# Designing a minibinder against a Rhodobacterales tetratricopeptide repeat protein

The target is a tetratricopeptide repeat protein from Rhodobacterales, or possibly one domain of it.

Target sequence: MVSLIVAAFIYIPKYLDEEQRARDNSKGCKQYREFLQTAENWNKLGDTDQAKGVYNIAIDLFRKGKCTRIH

Starting binder, 77 residues: NSEEELEEELNELLETFLKKNKESLALIAKLKSAPKKNSKETKKLREKMEKISEELQEIFREIMEIMQKLAEMEEEN

Here is the predicted structure of the unmutated complex.
């Protein structure tokens, strides 16, 4: 028989994970990922000054959106 | 400017900045695939890239200014 305590250990972490996923799917965190990819594209072309500028914005978007997944 | 108005202006600038970054990256890809490197066509692409670069610098400064204003408003409260 599964106790309520064991069930809580299974379902509470899943609930918290679902809340983090909702934040990461927000508009601001989607913008963060687009800016991060754009900065990486500039880095691949060797334009590190442009990449740094775009990356700085991506970091600010991550913090403002309270995102949880780092890429 | 209220915090709400600054956030709306910021979002518009972010969308424009991202769009122009993608346009510049696409122009670089066109330049790398061009059959002639010193044609009138490639010269026009380089001129467009230079103009976009100037626009990106201005938009970047505007974004950073608004982000700083928003951060200061949060510290005051």
């Amino acid at each position: 028989m599964v106790s309520l305590i064991v069930a809580a250990f299974i379902y509470i972490p899943k609930y918290l994970d679902e809340e983090q996923r909702a934040r990461d799917n927000s508009k601001g965190c989607k913008q963060y990922r687009e800016f991060l990819q754009t900065a990486e594209n500039w880095n691949k072309l060797g334009d590190t000054d442009q990449a740094k500028g775009v990356y700085n914005i991506a970091i600010d978007l991550f913090r403002k959106g309270k995102c949880t997944r780092i890429h | 400017n209220s915090e709400e108005e600054l956030e709306e202006e910021l979002n518009e600038l972010l969308e424009t900045f991202l769009k122009k970054n993608k346009e510049s990256l696409a122009l670089i890809a066109k330049l790398k695939s061009a059959p002639k490197k010193n044609s009138k066509e490639t010269k026009k692409l380089r001129e467009k890239m230079e103009k976009i670069s100037e626009e990106l610098q201005e938009i970047f400064r505007e974004i950073m200014e608004i982000m700083q204003k928003l951060a200061e408003m949060e510290e005051e409260n």

The target's site is helical. F35, W42, L45, V54, I57 and L61 provide hydrophobic surface, accompanied by polar residues such as K27, Q31, E34 and K64. Two binder helices lie against it.

All structures and outcomes here are computed predictions, and none has been tested experimentally. Each round makes substitutions in the template, the best binder so far.

## Round 1: E15A/N21S/K32R/L56M

Binder N21 rests on target T38 and hydrogen-bonds to W42 and Q50, while the binder's E15, K32 and L56 only graze the site. How does E15A/N21S/K32R/L56M affect the bound state?

It is predicted to be destabilised. S21 keeps only the bond to target W42, A15 and R32 make no lasting contact, and M56 stays peripheral. No single substitution can be blamed.

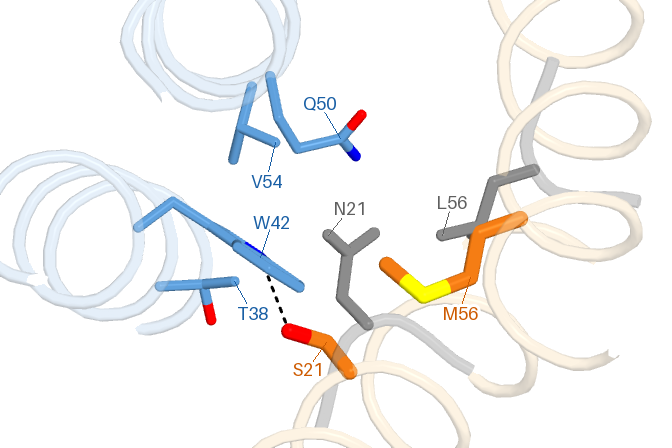
N21S and L56M near target T38, W42, Q50 and V54, with old side chains gray, new ones orange and target residues blue. Here and below, any dashes link polar atoms that lie close in one sampled model; the discussion ignores those that don't recur across predictions.

## Round 2: L56F

Binder L56 just brushes target Q50. Does the L56F variant hold on as well as before?

No, it is predicted to hold on far less well, and no reliable bound arrangement emerges. The rigid ring may not fit the space that leucine occupies.

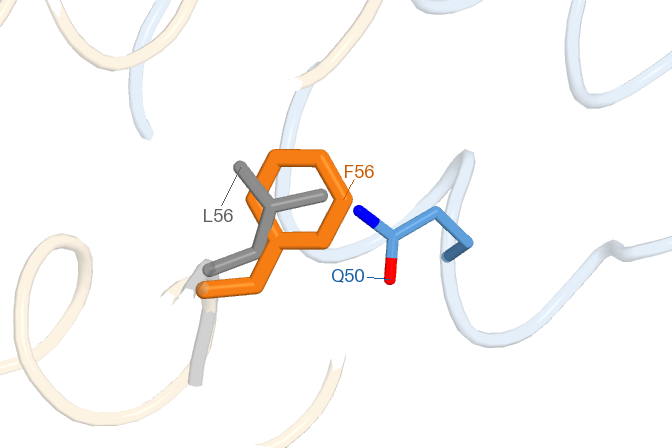
L56F beside target Q50.

## Round 3: F60Y

Binder F60, on helix 2, lies against target G53 and I57. Does F60Y weaken the interaction?

No, the predicted interaction tightens, and F60Y enters the template. Tyrosine covers the same two residues, so the contacts do not explain the gain. Its hydroxyl may suit the polar surroundings near target N56.

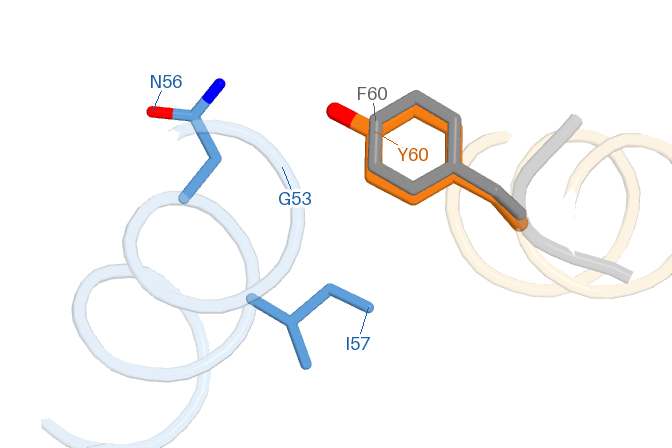
F60Y with target G53, N56 and I57.

## Round 4: K32F

Binder K32 scarcely reaches target L45. Would K32F be a gain or a loss for binding?

A predicted loss. F32 also only skims L45, so it probably exposes a hydrophobic ring for little return.

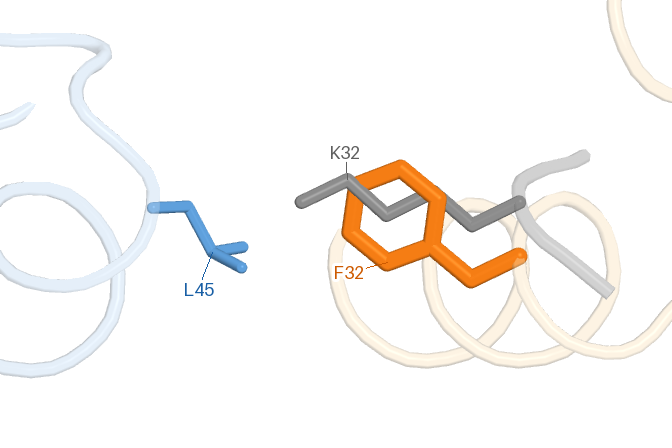
K32F beside target L45.

## Round 5: S24G/L25P

Binder S24 and L25 both sit against target W42, and the leucine also meets N41. What does S24G/L25P do to the bound state?

The modelled complex is greatly destabilised, with no dependable placement of the binder. Glycine loosens helices and proline interrupts their backbone hydrogen bonds, so helix 1 may be distorted.

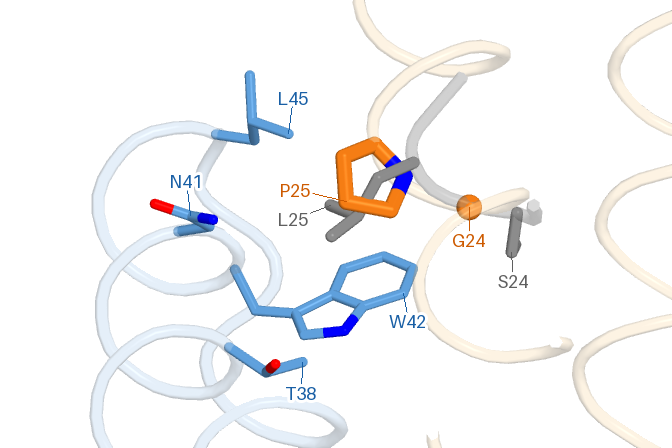
S24G/L25P facing target T38, N41, W42 and L45.

## Round 6: L14I

Binder L14 presses on target F35. Does the L14I variant keep its grip?

No, its predicted grip is much weaker and its position uncertain. Isoleucine matches leucine in size but branches nearer the backbone, suggesting that shape matters here as well as hydrophobicity.

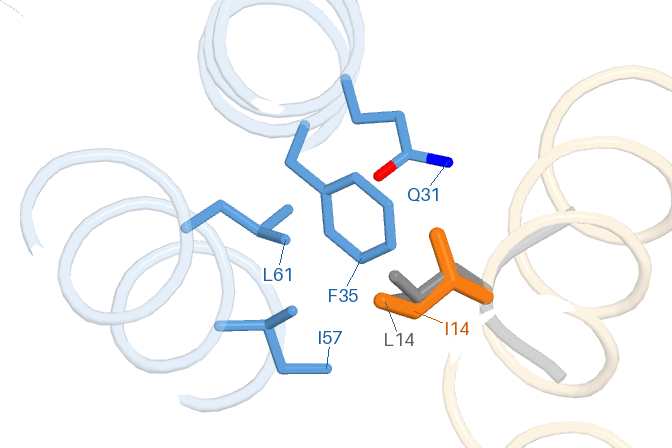
L14I among target Q31, F35, I57 and L61.

## Round 7: E7Q/N11D/S24T/K32F

Binder E7 forms a salt bridge with target K64, and N11 hydrogen-bonds to target Q31. S24 contacts target W42, and K32 grazes target L45. Does E7Q/N11D/S24T/K32F weaken the interaction?

Yes, it is predicted to weaken greatly. Q7 offers K64 only a hydrogen bond, and D11 leaves Q31 to brush target K27. T24 and F32 pack against W42 and L45 respectively. Weaker polar anchoring may contribute, but the four effects cannot be separated.

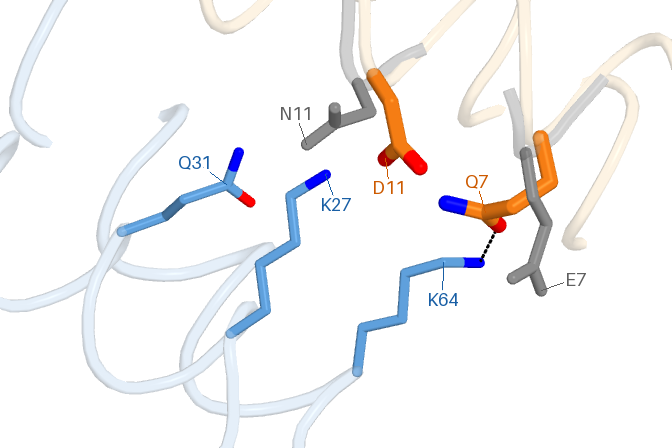
E7Q and N11D with target K27, Q31 and K64.

## Round 8: E7K/K22R/I28K/E74Y

Binder E7 pairs with target K64, K22 skims target T38, and I28 covers target W42 and L45. Binder E74 has no regular partner. Would E7K/K22R/I28K/E74Y be a gain or a loss?

A computed loss. R22 gains a salt bridge to target E34, but K7 loses the one to K64. K28 keeps its neighbours and Y74 stays free. Binder N21 and I63 also lose target Q50 and I57 respectively. Positive charges near K64 and on hydrophobic surface may outweigh the new bridge.

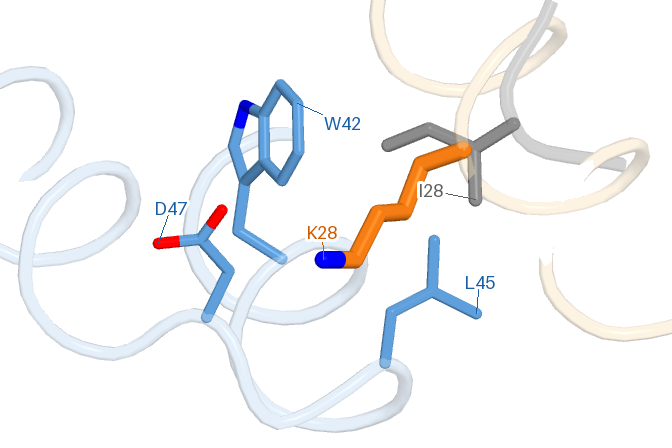
I28K near target W42, L45 and D47.

## Round 9: L25M/K32R

Binder L25 lies on target N41 and W42, while K32 lightly touches target L45. How would you characterise the impact of L25M/K32R on the bound state?

The modelled state is stabilised, and both substitutions are carried forward. M25 spans target T38, N41, W42 and L45, and R32 hydrogen-bonds to the L45 backbone. Together these contacts seem to outweigh the loss of binder N21's bond to target Q50.

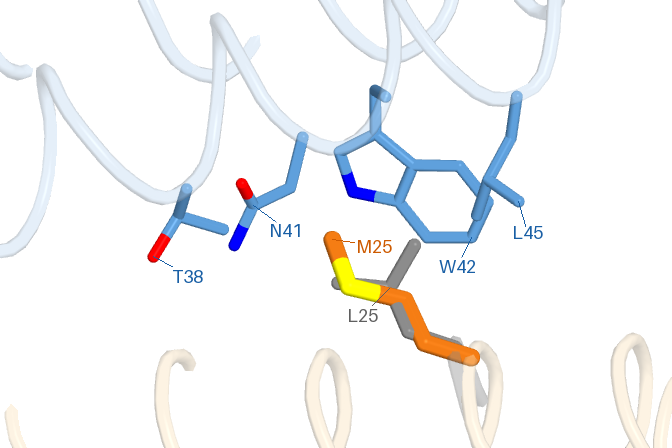
L25M with target T38, N41, W42 and L45.

## Round 10: S24R/S53G

Binder S24 rests on target W42, and S53 grazes target Q50. Does the S24R/S53G variant hold on as well as the template?

Yes, about as well in the prediction, so the template stands. R24 keeps W42 and adds a salt bridge to target D47, while G53 loses touch. An exposed bridge may be worth little because water competes for both charges.

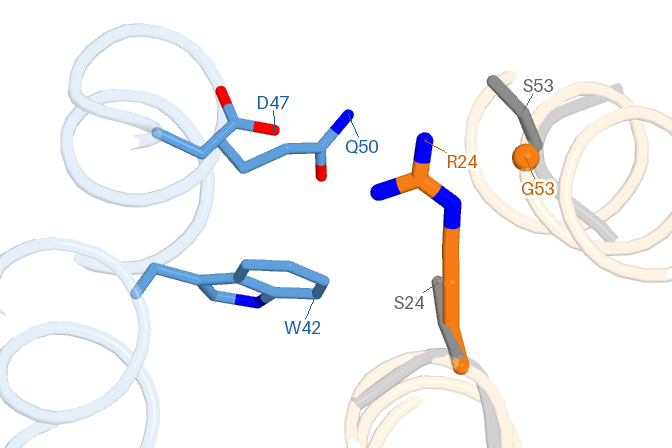
S24R/S53G near target W42, D47 and Q50.

## Round 11: N21S/S53K

Binder N21 contacts target T38 and hydrogen-bonds to W42, while S53 brushes target Q50. Does N21S/S53K weaken the interaction?

No, the predicted interaction is essentially unaffected, and neither substitution is kept. K53 forms a salt bridge with target D47. S21 touches W42 without the hydrogen bond, and both it and binder M25 lose T38. Gains and losses may cancel.

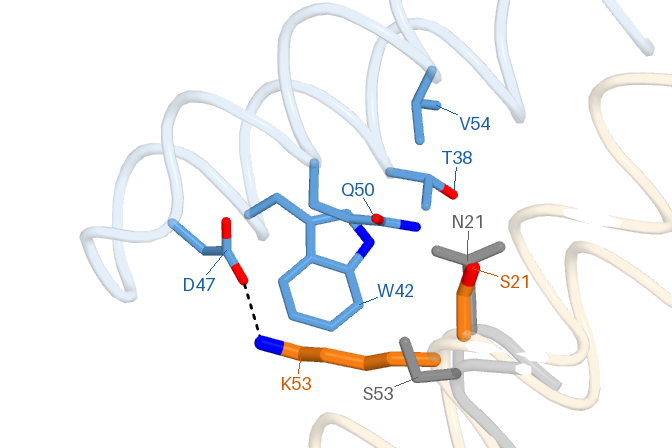
N21S/S53K with target T38, W42, D47 and Q50.

## Round 12: N11V/L14E

Binder N11 bonds to target Q31, and L14 nestles against target F35 and L61. Is N11V/L14E a gain or a loss for binding?

A large predicted loss, leaving no convincing complex. Burying a carboxylate against hydrophobic residues is probably costly, and valine's side chain cannot hydrogen-bond.

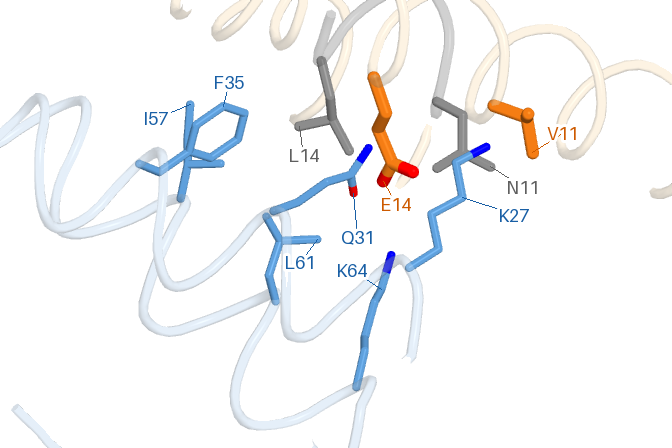
N11V/L14E facing target K27, Q31, F35 and L61.

## Round 13: L18Y/M25V

Binder L18 contacts target E34 and F35, while M25 stretches across target T38, N41, W42 and L45. How does L18Y/M25V affect the bound state?

It is strongly destabilised in the prediction, and the binder cannot be placed reliably. Tyrosine may crowd its neighbours, valine may be too short, or both.

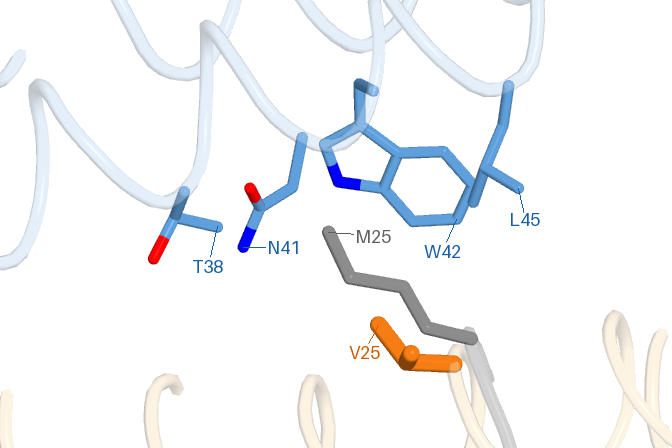
M25V overlaid on the template's pose, with target T38, N41, W42 and L45.

## Round 14: L14R/R32K

Binder L14 sits on target F35 and L61, and R32 bonds to the backbone of target L45. Does the L14R/R32K variant hold on as well as before?

No, its expected hold is far weaker, with no clear binding mode. Earlier templates tolerate K32, so the likelier cause is a long, charged arginine on the hydrophobic patch.

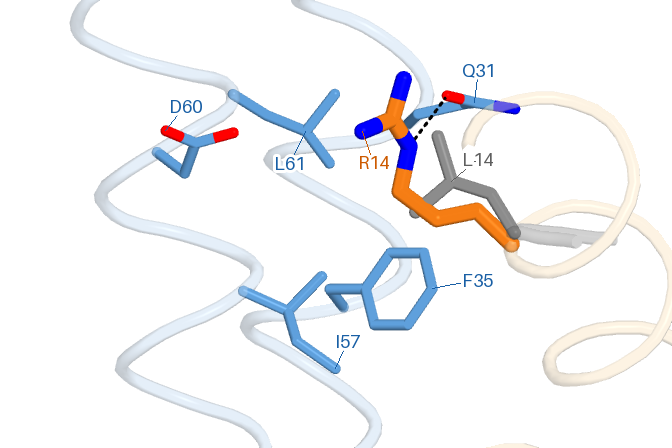
L14R among target F35, I57, D60 and L61.

## Round 15: N11D/A29I/L56M/M67L

Binder N11 bonds to target Q31, and M67 lies on target D60 and L61. Binder A29 and L56 make no consistent contact. Does N11D/A29I/L56M/M67L weaken the interaction?

No, the computed interaction tightens, and all four join the template. D11 keeps Q31 and adds a salt bridge to target K27, while I29 reaches target L45. M56 skims target W42 and Q50, and L67 retains only D60. Binder L18 and L70 gain packing with target T38 and K64 respectively.

The bridge and wider packing plausibly help, though no substitution is isolated. D11 forms no such bridge in round 7, so its role seems to depend on context.

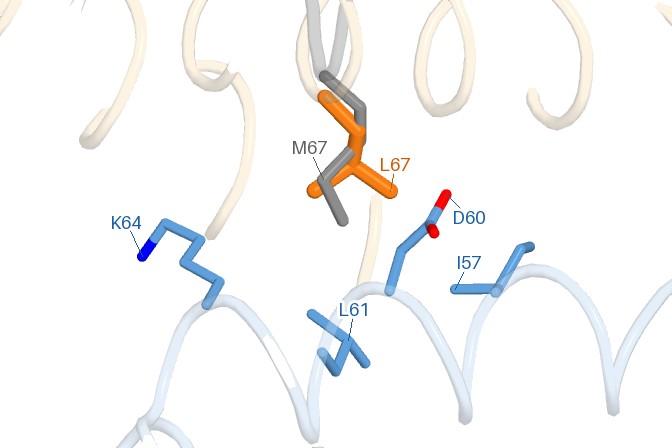
M67L near target I57, D60, L61 and K64.

## Round 16: S24R/E50D

Binder S24 touches target W42, while binder E50 has no lasting target contact. Would S24R/E50D be a gain or a loss?

Neither, by prediction, and the template is unchanged. R24 keeps W42 and again pairs with target D47, while D50 stays unengaged. As in round 10, this bridge appears to add little.

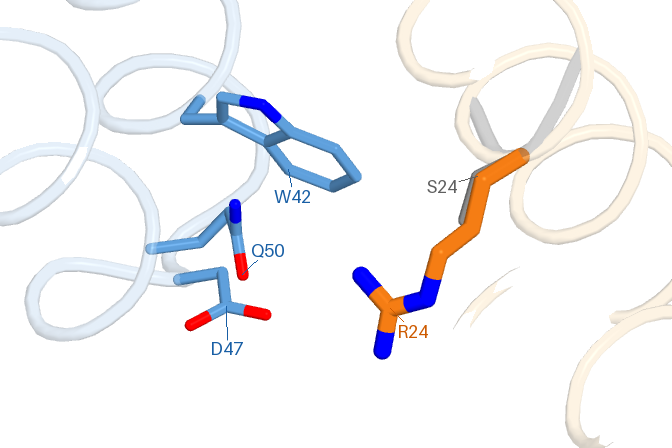
S24R with target W42, D47 and Q50.

## What this target wants from a binder

The best design carries N11D/L25M/A29I/K32R/L56M/F60Y/M67L and is predicted to bind far better than the starting one, with a confidently modelled interface.

Final sequence: NSEEELEEELDELLETFLKKNKESMALIIKLRSAPKKNSKETKKLREKMEKISEEMQEIYREIMEILQKLAEMEEEN

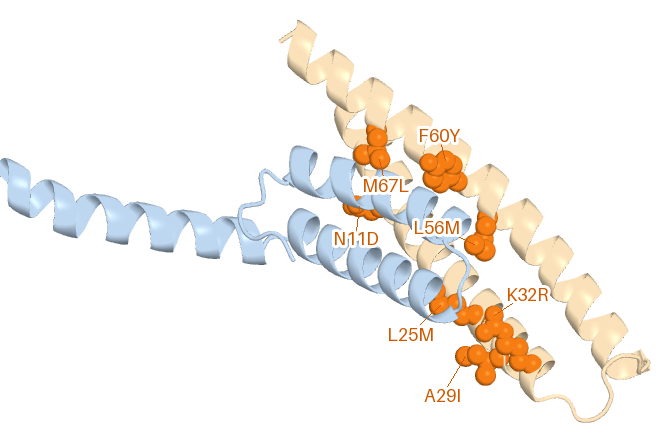
The final complex, with the target pale blue, the binder pale orange and substituted side chains as orange spheres.

The predictions favor a hydrophobic face on helix 1. Binder L14, F17 and L18 surround target F35, and every variant that replaces L14 fares much worse. Around target W42 and L45, they favor flexible methionine at binder position 25, aliphatic side chains at 28 and 29, and hydrogen-bond donors at 21 and 32, though these are tested only in combinations.

On helix 2, tyrosine at 60 is the one individually isolated gain. In the final model it covers target G53 and I57 and hydrogen-bonds to N56, with binder I63, L67 and L70 extending the packing. Acidic residues at binder positions 7 and 11 complement target K64 and K27.

The predictions disfavor charge or branching near the backbone at binder position 14, phenylalanine at 32 or 56, the helix-breaking pair S24G/L25P, and L18Y/M25V. Variants that add a salt bridge to target D47 bring no clear predicted benefit.